Target: MLWLGQFGIADGKAQEETPWVGVFPDETRGPEASDLLLIVQPATAESVEFCSELKEAVGSVFHKSKLSLTGGLLRALREAHENLREWNRKSLKEHWVAAGISCAAVRGNEVYLAQVAPAGAAFYRTSEIRQVRPQLADALEPLGMFDEFWPEFSLFEMEEGDRLLLMTPGLAQSLPEEGLAGSLALPADEVLPAVYRQANALPDCGAVLIAALPSLEGDVEEPSAKLIADG
Starting binder: QVQLQESGGGLVQAGGSLRLSCAASAAKTTPFFMGWYRQAPGKERAAAAAALKDGSASAADSVKGRFTISRDNAKNTVYLQMNSLKPEDTAVYYCAANYGLLTGDLYWGQGTQVTVSS

Folding the sequences together gives this model.
């Protein structure tokens, strides 16, 4: 079972809705239900005003799609990219809009992650952190900036104790890796509060946590039995 | 149904000034973007100056320092003050507005002719 959580800070204040964090649950229930979670990072100061529109467009296109999860992610990101390209082609350079994004489609214990730089994520397993960022981070090719469109995909088959944390890049940069590992080792419902305490001086940031909880298999009685009963 | 009405074009001698205005009507909300584009004979339409709802304004390098854009969000109106006009500024000037970058196209006015004589 995957636990999903998020926080966002805008204008120095924690808010339930921010431009940087999108949560788009699947209204269908069942084993094929797939939730979409995303982090948007404006690549320029002028792009900040568009983050809310960008996240809503991606969420809408993904959930209206009847494609595979990776097909739906790709279509949503490509449409956003092409719309931003058309705007930028017609606009003064000072008004160009560009953004990085991390999009996670969650189904069962699987997480399909698509990223366009600037983007940041960390995967935690067995007391170790692996940074998950686009290979093109040193080339920096955000949505809307160039004709090429190269999102990077990762698949995570989540196991008990695994954590995937999506973050705005500024938040990721502000957290020492050892401190982040300590936060990710906490119980699932304590991870984001710990990250938040280190982030609350930042004016604009966000995070999404995907945490794998103990299985109902075996002898883990209270969580397993409770989850089955809630079923 | 958004309609843009331009005014203020005309004939002027080099070194002169004109002020263009454009009002967006039938709109329920303030457009995110309003701007001026121009198209000289034989050329493609290009942005001359633009202003975002948040007050960010800019002009193309070829007219920086001479053209100033201003915007009245309450009236959904944009103005272009054109000073030190040159014959190269001769073009049809089009007003444009956009209400959502990812969900809509630019709306265009009919254009107003600006002619700068030497």

The target is a PPM-type phosphatase domain-containing protein from a Chloroflexota bacterium, and the binder is a nanobody, a single antibody domain that grips mainly with three loops, CDR1, CDR2 and CDR3. Both chains are numbered sequentially. Nothing here was measured in a laboratory: the structures are computed, and each effect was called from how favorably a structure prediction model rated the interface.

The target's site lies on helices and the loops beside them. At its center are greasy and aromatic residues, Phe50, Leu54, Leu84 and Trp87, and around them stand many acids, among them Glu46, Glu49, Glu53, Glu86 and Glu94. Lys90 and His95 add some polar variety.

In the starting design, CDR3 did much of the greasy work. Binder Leu102 packed among target Glu53, Leu54, Ala57, Asn83 and Leu84, and Leu101 lay against Phe50 and Trp87. From CDR1, Phe32 met Glu49 and Phe50, while Phe33 covered Trp87. CDR2 brought Leu52 to His95, Ser56 to Glu46 and Ser58 to Glu94, but it also held Asp54 close to Glu46 and Glu49, negative facing negative. Two framework residues helped: Tyr37 hydrogen-bonded to the backbone of Lys90, and Ala47 packed on Leu92.

## Mutant 1: Phe33→Trp

With Phe33→Trp in place, binding to the target was predicted to be weaker than for the starting design, which remained the current lead. The original CDR1 phenylalanine packed on target Trp87. The mutant could not be placed with confidence, so its contacts cannot be read. One possible reason is size: tryptophan is the bulkier side chain and may not have been accommodated where phenylalanine was.

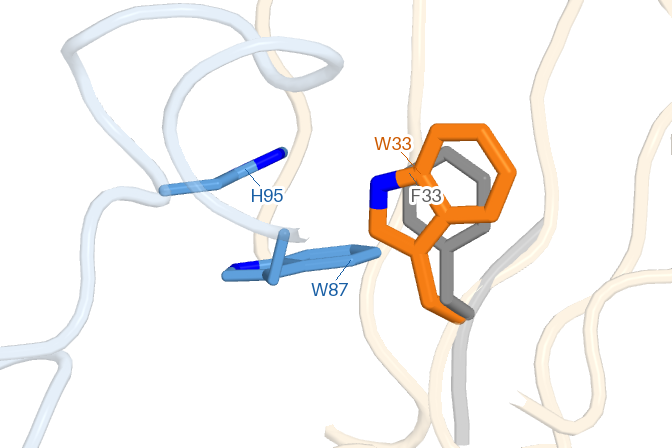
Phe33→Trp in the binder, with the old side chain in gray, the new one in orange, and target residues Trp87 and His95 in blue. Here and below, any dashes link polar atoms that lie close in one sampled model; some don't hold up in repeat predictions, and the text doesn't count them.

## Mutant 2: Phe32→Leu/Ala50→Asp

The predicted binding outlook for Phe32→Leu/Ala50→Asp was strongly negative, and the starting design stayed in the lead. Phe32, in CDR1, had packed on target Glu49 and Phe50; Ala50, in CDR2, had only grazed Leu92 and His95. No reliable arrangement of the mutant emerged. Aspartate may have been a poor neighbor for greasy Leu92, but the two changes came together and neither can be singled out.

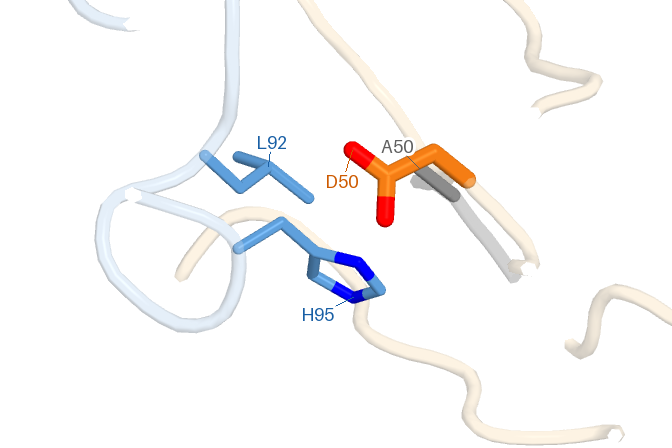
Ala50→Asp in the binder, shown with target residues Leu92 and His95.

## Mutant 3: Asp54→Ser

When the binder underwent Asp54→Ser, its complex with the target was predicted to form more readily, and this mutant became the current lead. The CDR2 aspartate had sat near target Glu46 and Glu49, acid against acid. Serine hydrogen-bonded to Glu49 instead, and binder Asp61 gained a salt bridge with target Lys93. The likely reason is charge: a small neutral side chain removes the repulsion and can still make a polar contact.

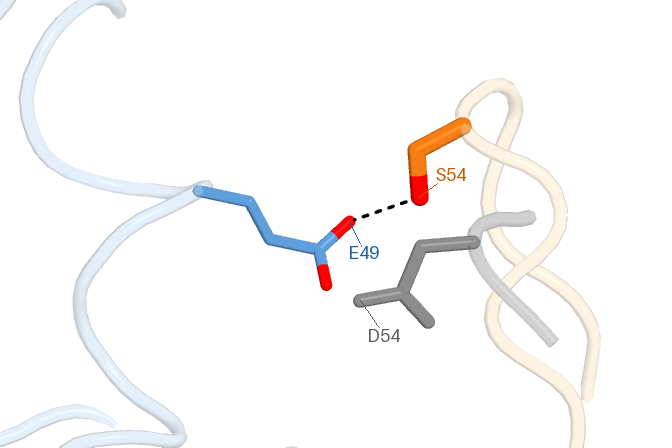
Asp54→Ser in the binder, shown beside target residue Glu49.

## Mutant 4: Ser58→Ala/Leu101→Pro

Ser58→Ala/Leu101→Pro was logged with an improved computed affinity for the target, and both changes were carried forward. In CDR2, Ser58 had hydrogen-bonded to target Glu94; Ala58 gave that up and packed on Leu92 and Glu94. In CDR3, Leu101 had packed on Phe50, Glu53 and Trp87, with a backbone hydrogen bond to Glu53. Pro101 lost that bond but packed on Phe50, Leu84 and Trp87. Binder Leu102 also reached Ala80, and Asp61 no longer crowded Glu94. Nonpolar packing may have outweighed the lost polar contacts, though the pair cannot be separated.

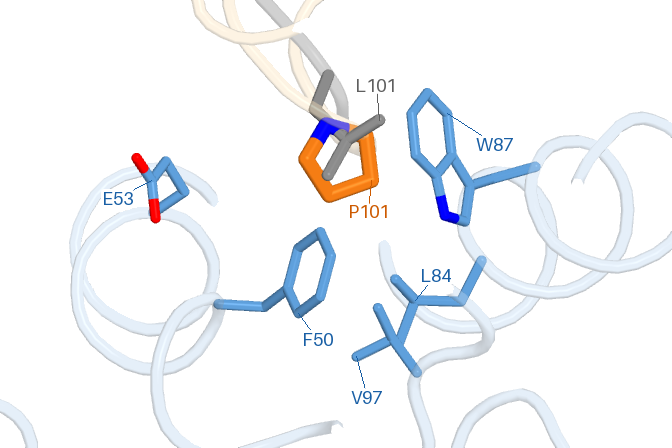
Leu101→Pro in the binder, shown with target residues Phe50, Glu53, Leu84, Trp87 and Val97.

## Mutant 5: Phe32→Tyr/Leu52→Tyr

The effect of Phe32→Tyr/Leu52→Tyr on predicted binding was negative, so the current lead was kept. There, Phe32 packed on target Phe50 and Glu53, and Leu52 on Glu49, Phe50 and His95. Tyr32 touched Glu49 instead. Tyr52 packed on Glu46 and His95, and hydrogen-bonded to Trp87 and to the backbone of His95. Around them, Ser56 exchanged its side-chain bond to His95 for one to Glu46 and a backbone bond to His95, while Leu102 lost Ala57. New hydrogen bonds did not bring a better prediction, perhaps because both changed residues had left greasy Phe50.

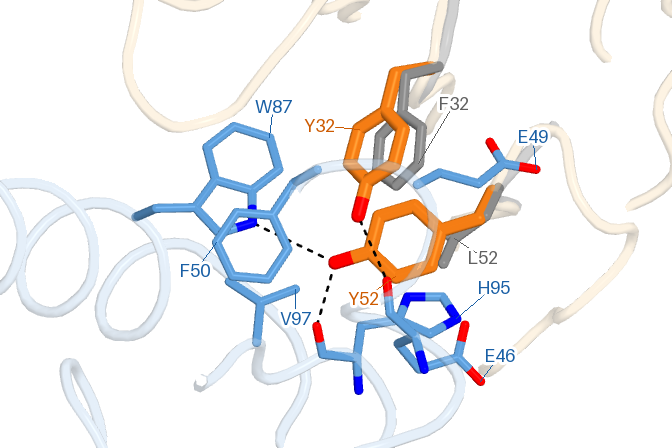
Phe32→Tyr and Leu52→Tyr in the binder, with the old binder laid onto the new pose, near target residues Glu46, Glu49, Phe50, Trp87, His95 and Val97.

## Mutant 6: Ser56→His/Ala58→Trp

Ser56→His/Ala58→Trp was expected to weaken the complex with the target severely, and the lead did not change. In the lead, CDR2 residue Ser56 hydrogen-bonded to target His95, and nearby Ala58 packed on Leu92 and Glu94. With both replaced, the binder had no dependable placement. Two small side chains had become two large ones, so crowding is a plausible cause, but the contacts cannot confirm it or say which change mattered more.

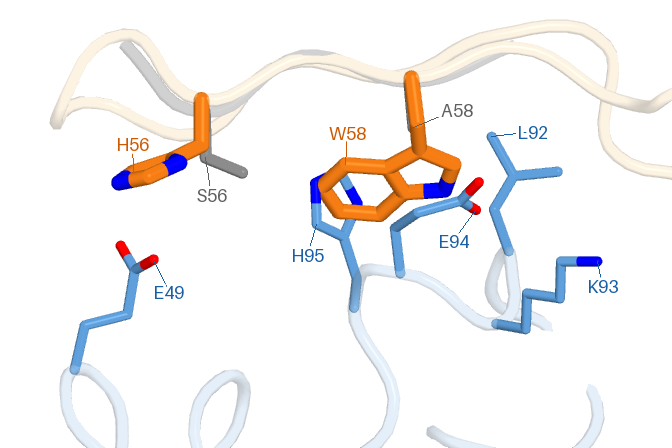
Ser56→His and Ala58→Trp in the binder, with the mutant laid onto the earlier design's pose, near target residues Glu49, Leu92, Lys93, Glu94 and His95.

## Mutant 7: Leu52→Val/Ser54→Lys

With Leu52→Val/Ser54→Lys in place, binding to the target was predicted to be weaker than for the current lead, which was retained. Val52 still packed on target Phe50 and His95 but lost Glu49. Ser54 had hydrogen-bonded to Glu49; Lys54 made only glancing contact with it. Ser56 did gain a backbone hydrogen bond to His95. Lysine's positive charge might seem ideal beside an acid, yet no salt bridge was predicted, so opposite charge alone apparently did not repay the lost contacts.

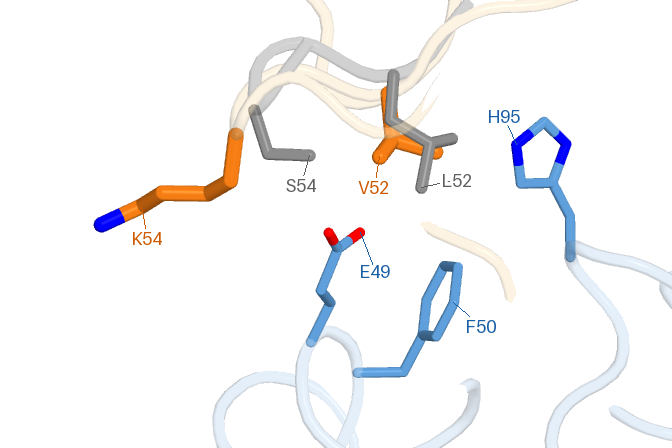
Leu52→Val and Ser54→Lys in the binder, shown with target residues Glu49, Phe50 and His95.

## Mutant 8: Leu52→Val/Ser56→Glu

For Leu52→Val/Ser56→Glu the predicted binding outlook was negative, and the current lead stood. This time Val52 kept only target His95, losing both Glu49 and Phe50. Ser56 had hydrogen-bonded to His95, whereas Glu56 merely brushed Glu46 and His95. The salt bridge from binder Asp61 to Lys93 also vanished. Glutamate probably fits poorly here because it adds negative charge near Glu46, but the shortened residue 52 may have contributed as well.

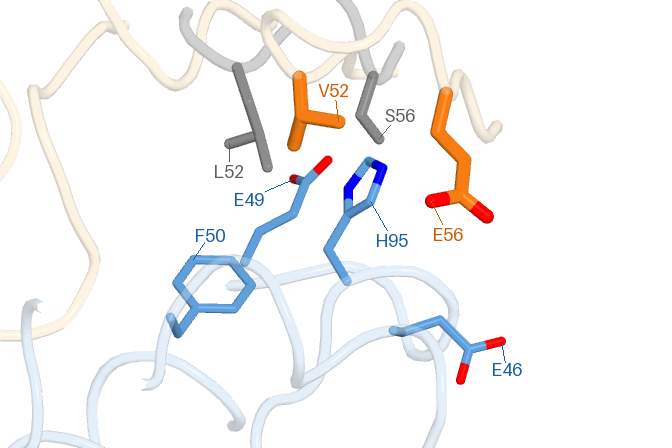
Leu52→Val and Ser56→Glu in the binder, shown with target residues Glu46, Glu49, Phe50 and His95.

## Mutant 9: Ser56→Asn/Ala59→Thr/Gly104→Pro

When the binder underwent Ser56→Asn/Ala59→Thr/Gly104→Pro, its complex with the target was predicted to form more readily, and all three changes entered the new lead. Asn56 hydrogen-bonded to target Glu49 as well as His95. Thr59 made only light contact with Leu92 and Glu94. In CDR3, Gly104 had no steady contact, while Pro104 packed on Asn83, Glu86 and Trp87 and made a backbone hydrogen bond to Lys90. Binder Pro101 also reached Val97, although Asp61 again came near Glu94. Proline offers nonpolar surface that glycine lacks, which may have helped, but credit belongs to the trio.

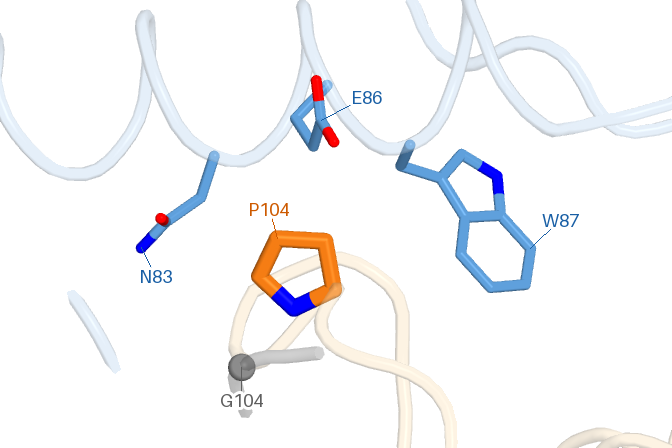
Gly104→Pro in the binder, with the old binder laid onto the new pose, near target residues Asn83, Glu86 and Trp87.

## Mutant 10: Phe32→Ala/Leu52→Tyr

Phe32→Ala/Leu52→Tyr was logged with an improved predicted affinity for the target, and the mutant became the current lead. Phe32 had packed on target Phe50; Ala32 scarcely met it. Tyr52 packed on Glu49, Phe50, Trp87 and His95, and its side chain hydrogen-bonded to Trp87 and to the backbone of His95. Binder Phe33 gained His95, while Asn98 and Leu106 gained Trp87. In exchange, Asn56 lost its side-chain bond to His95, Ala58 lost Leu92, and Asp61 lost Lys93. Tyrosine's mix of aromatic surface and polarity probably suits this spot when it keeps Phe50, as it had not in Mutant 5. The effect of Phe32→Ala alone is unknown.

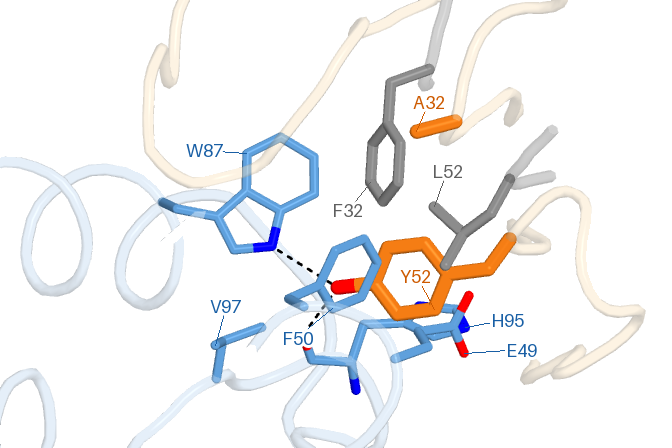
Phe32→Ala and Leu52→Tyr in the binder, shown with target residues Glu49, Phe50, Trp87, His95 and Val97.

## Mutant 11: Leu106→Tyr

The effect of Leu106→Tyr on predicted binding was strongly negative, and the current lead held. Leu106, in CDR3, had packed on target Trp87 and Lys90; Tyr106 kept only Lys90. Binder Tyr52 suffered too, losing its packing on and hydrogen bond to Trp87 and its bond to the backbone of His95. Regained contacts from Ala58 to Leu92 and from Asp61 to Lys93 did not compensate. As this was a single change, the loss can be traced to it, perhaps because the larger side chain disturbed the grouping around Trp87.

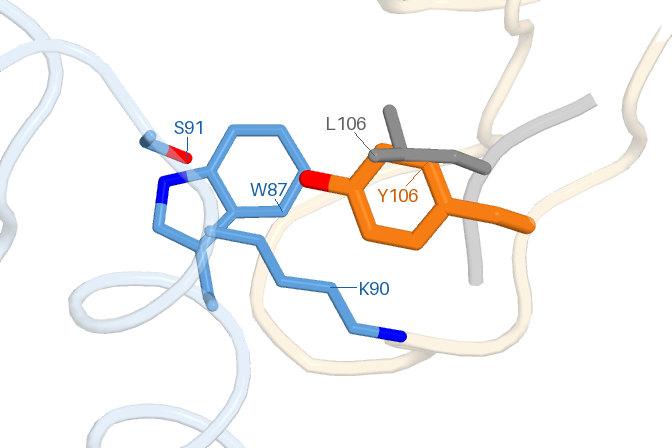
Leu106→Tyr in the binder, shown with target residues Trp87, Lys90 and Ser91.

## Mutant 12: Phe33→Lys/Asn56→Ser

Phe33→Lys/Asn56→Ser was expected to weaken the complex with the target, and the lead was unchanged. Phe33 had packed on target Trp87 and His95. Lys33 kept Trp87 and hydrogen-bonded to Ser91, but lost His95. Asn56 had made a backbone hydrogen bond to His95; Ser56 bonded to Glu46 and His95. Elsewhere, Tyr52 lost its bond to Trp87, Pro104 its backbone bond to Lys90, and Leu106 its packing on Trp87. Replacing an aromatic ring with a charged chain may have loosened the contacts around Trp87, though Asn56→Ser may share the blame.

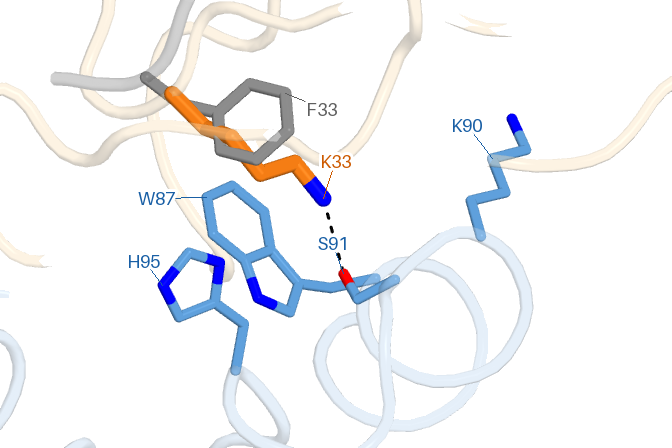
Phe33→Lys in the binder, shown with target residues Trp87, Lys90, Ser91 and His95.

## Mutant 13: Tyr52→Asn/Gly100→Asp

With Tyr52→Asn/Gly100→Asp in place, binding to the target was predicted to be much weaker than for the current lead, which was kept. Tyr52 had touched target Glu49, Phe50, Trp87 and His95. In the mutant the whole pose shifted: Asn52 met Glu148 and Trp150, while Asp100 lay lightly against Arg78, where Gly100 had grazed Glu53. Ser54 lost Glu49, Leu102 its backbone bond to Glu53, and Leu106 its hold on Trp87. Asparagine lacks tyrosine's aromatic surface, a likely weakness, but the second change clouds the verdict.

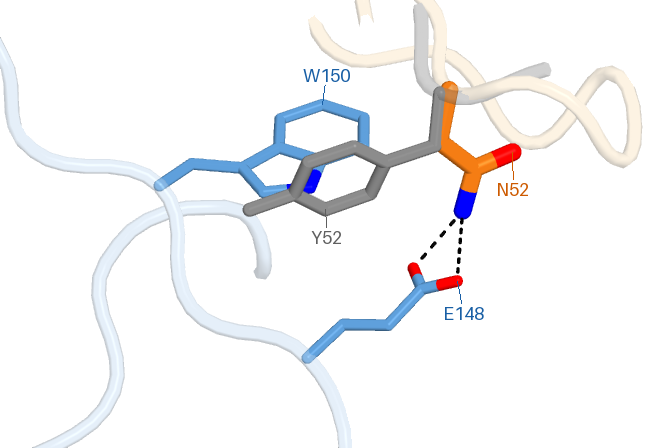
Tyr52→Asn in the binder, with the old binder laid onto the new pose, near target residues Glu148 and Trp150.

## Mutant 14: Leu102→Ser/Pro104→Ile

For Leu102→Ser/Pro104→Ile the predicted binding outlook was strongly negative, and the lead stayed as it was. Leu102 had packed on target Glu53, Leu54, Ala57, Ala80 and Leu84, with backbone hydrogen bonds to Glu53 and Asn83. Pro104 had packed on Asn83, Glu86 and Trp87 and made a backbone bond to Lys90. The mutant gave no trustworthy pose. Serine is smaller and more polar than leucine, so it would probably fill this greasy region poorly; the share due to isoleucine is unresolved.

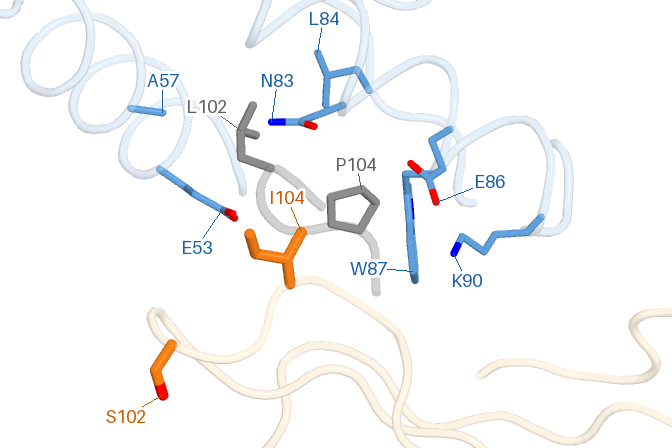
Leu102→Ser and Pro104→Ile in the binder, with the mutant laid onto the earlier design's pose, near target residues Glu53, Ala57, Asn83, Leu84, Glu86, Trp87 and Lys90.

## The best design and its lessons

The overall best was Mutant 10, predicted to bind far better than the starting design, with a confidently modelled interface. It carries Phe32→Ala/Leu52→Tyr/Asp54→Ser/Ser56→Asn/Ser58→Ala/Ala59→Thr/Leu101→Pro/Gly104→Pro.

Final binder: QVQLQESGGGLVQAGGSLRLSCAASAAKTTPAFMGWYRQAPGKERAAAAAAYKSGNAATADSVKGRFTISRDNAKNTVYLQMNSLKPEDTAVYYCAANYGPLTPDLYWGQGTQVTVSS

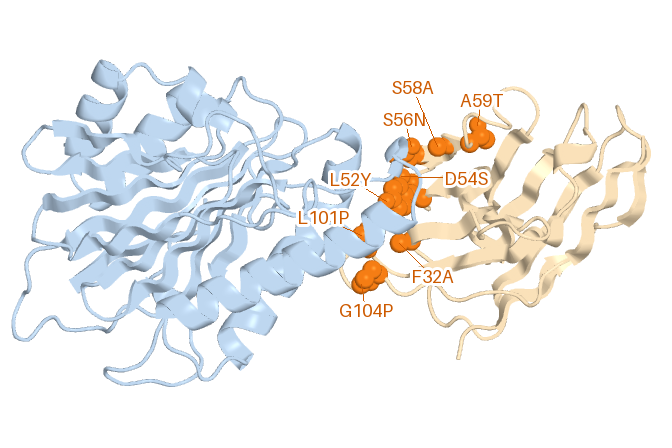
The whole final complex, with the target in pale blue, the binder in pale orange, and the side chains that differ from the start as orange spheres.

The predictions favor a binder that covers the target's greasy center, above all Trp87 and Phe50, with well-fitted nonpolar and aromatic side chains. Phenylalanine is favored at binder position 33, where tryptophan alone, and lysine in company, fared worse. Leucine is favored at 106, where tyrosine alone did great harm. Leucine at 102 also looks important, though serine was tried there only alongside another change. Prolines at 101 and 104 both arrived in improving groups and packed on Trp87, but neither was tested alone.

At 52, tyrosine appears best when it reaches Phe50, Trp87 and His95 together. It failed beside Tyr32 and succeeded beside Ala32 in a later lead, so its surroundings matter; valine and asparagine did worse, always with partners.

Near the target's glutamates, the predictions favor small, neutral, polar side chains. Serine at 54 is the clearest case, since replacing aspartate there helped on its own, while lysine, tried with another change, found no salt bridge. Asparagine at 56 and alanine at 58 belong to improving groups, whereas bulk at both positions together, or glutamate at 56, came with losses. What to avoid, then, is added negative charge facing the acids, oversized side chains in tight places, and polar replacements where the target offers a greasy surface.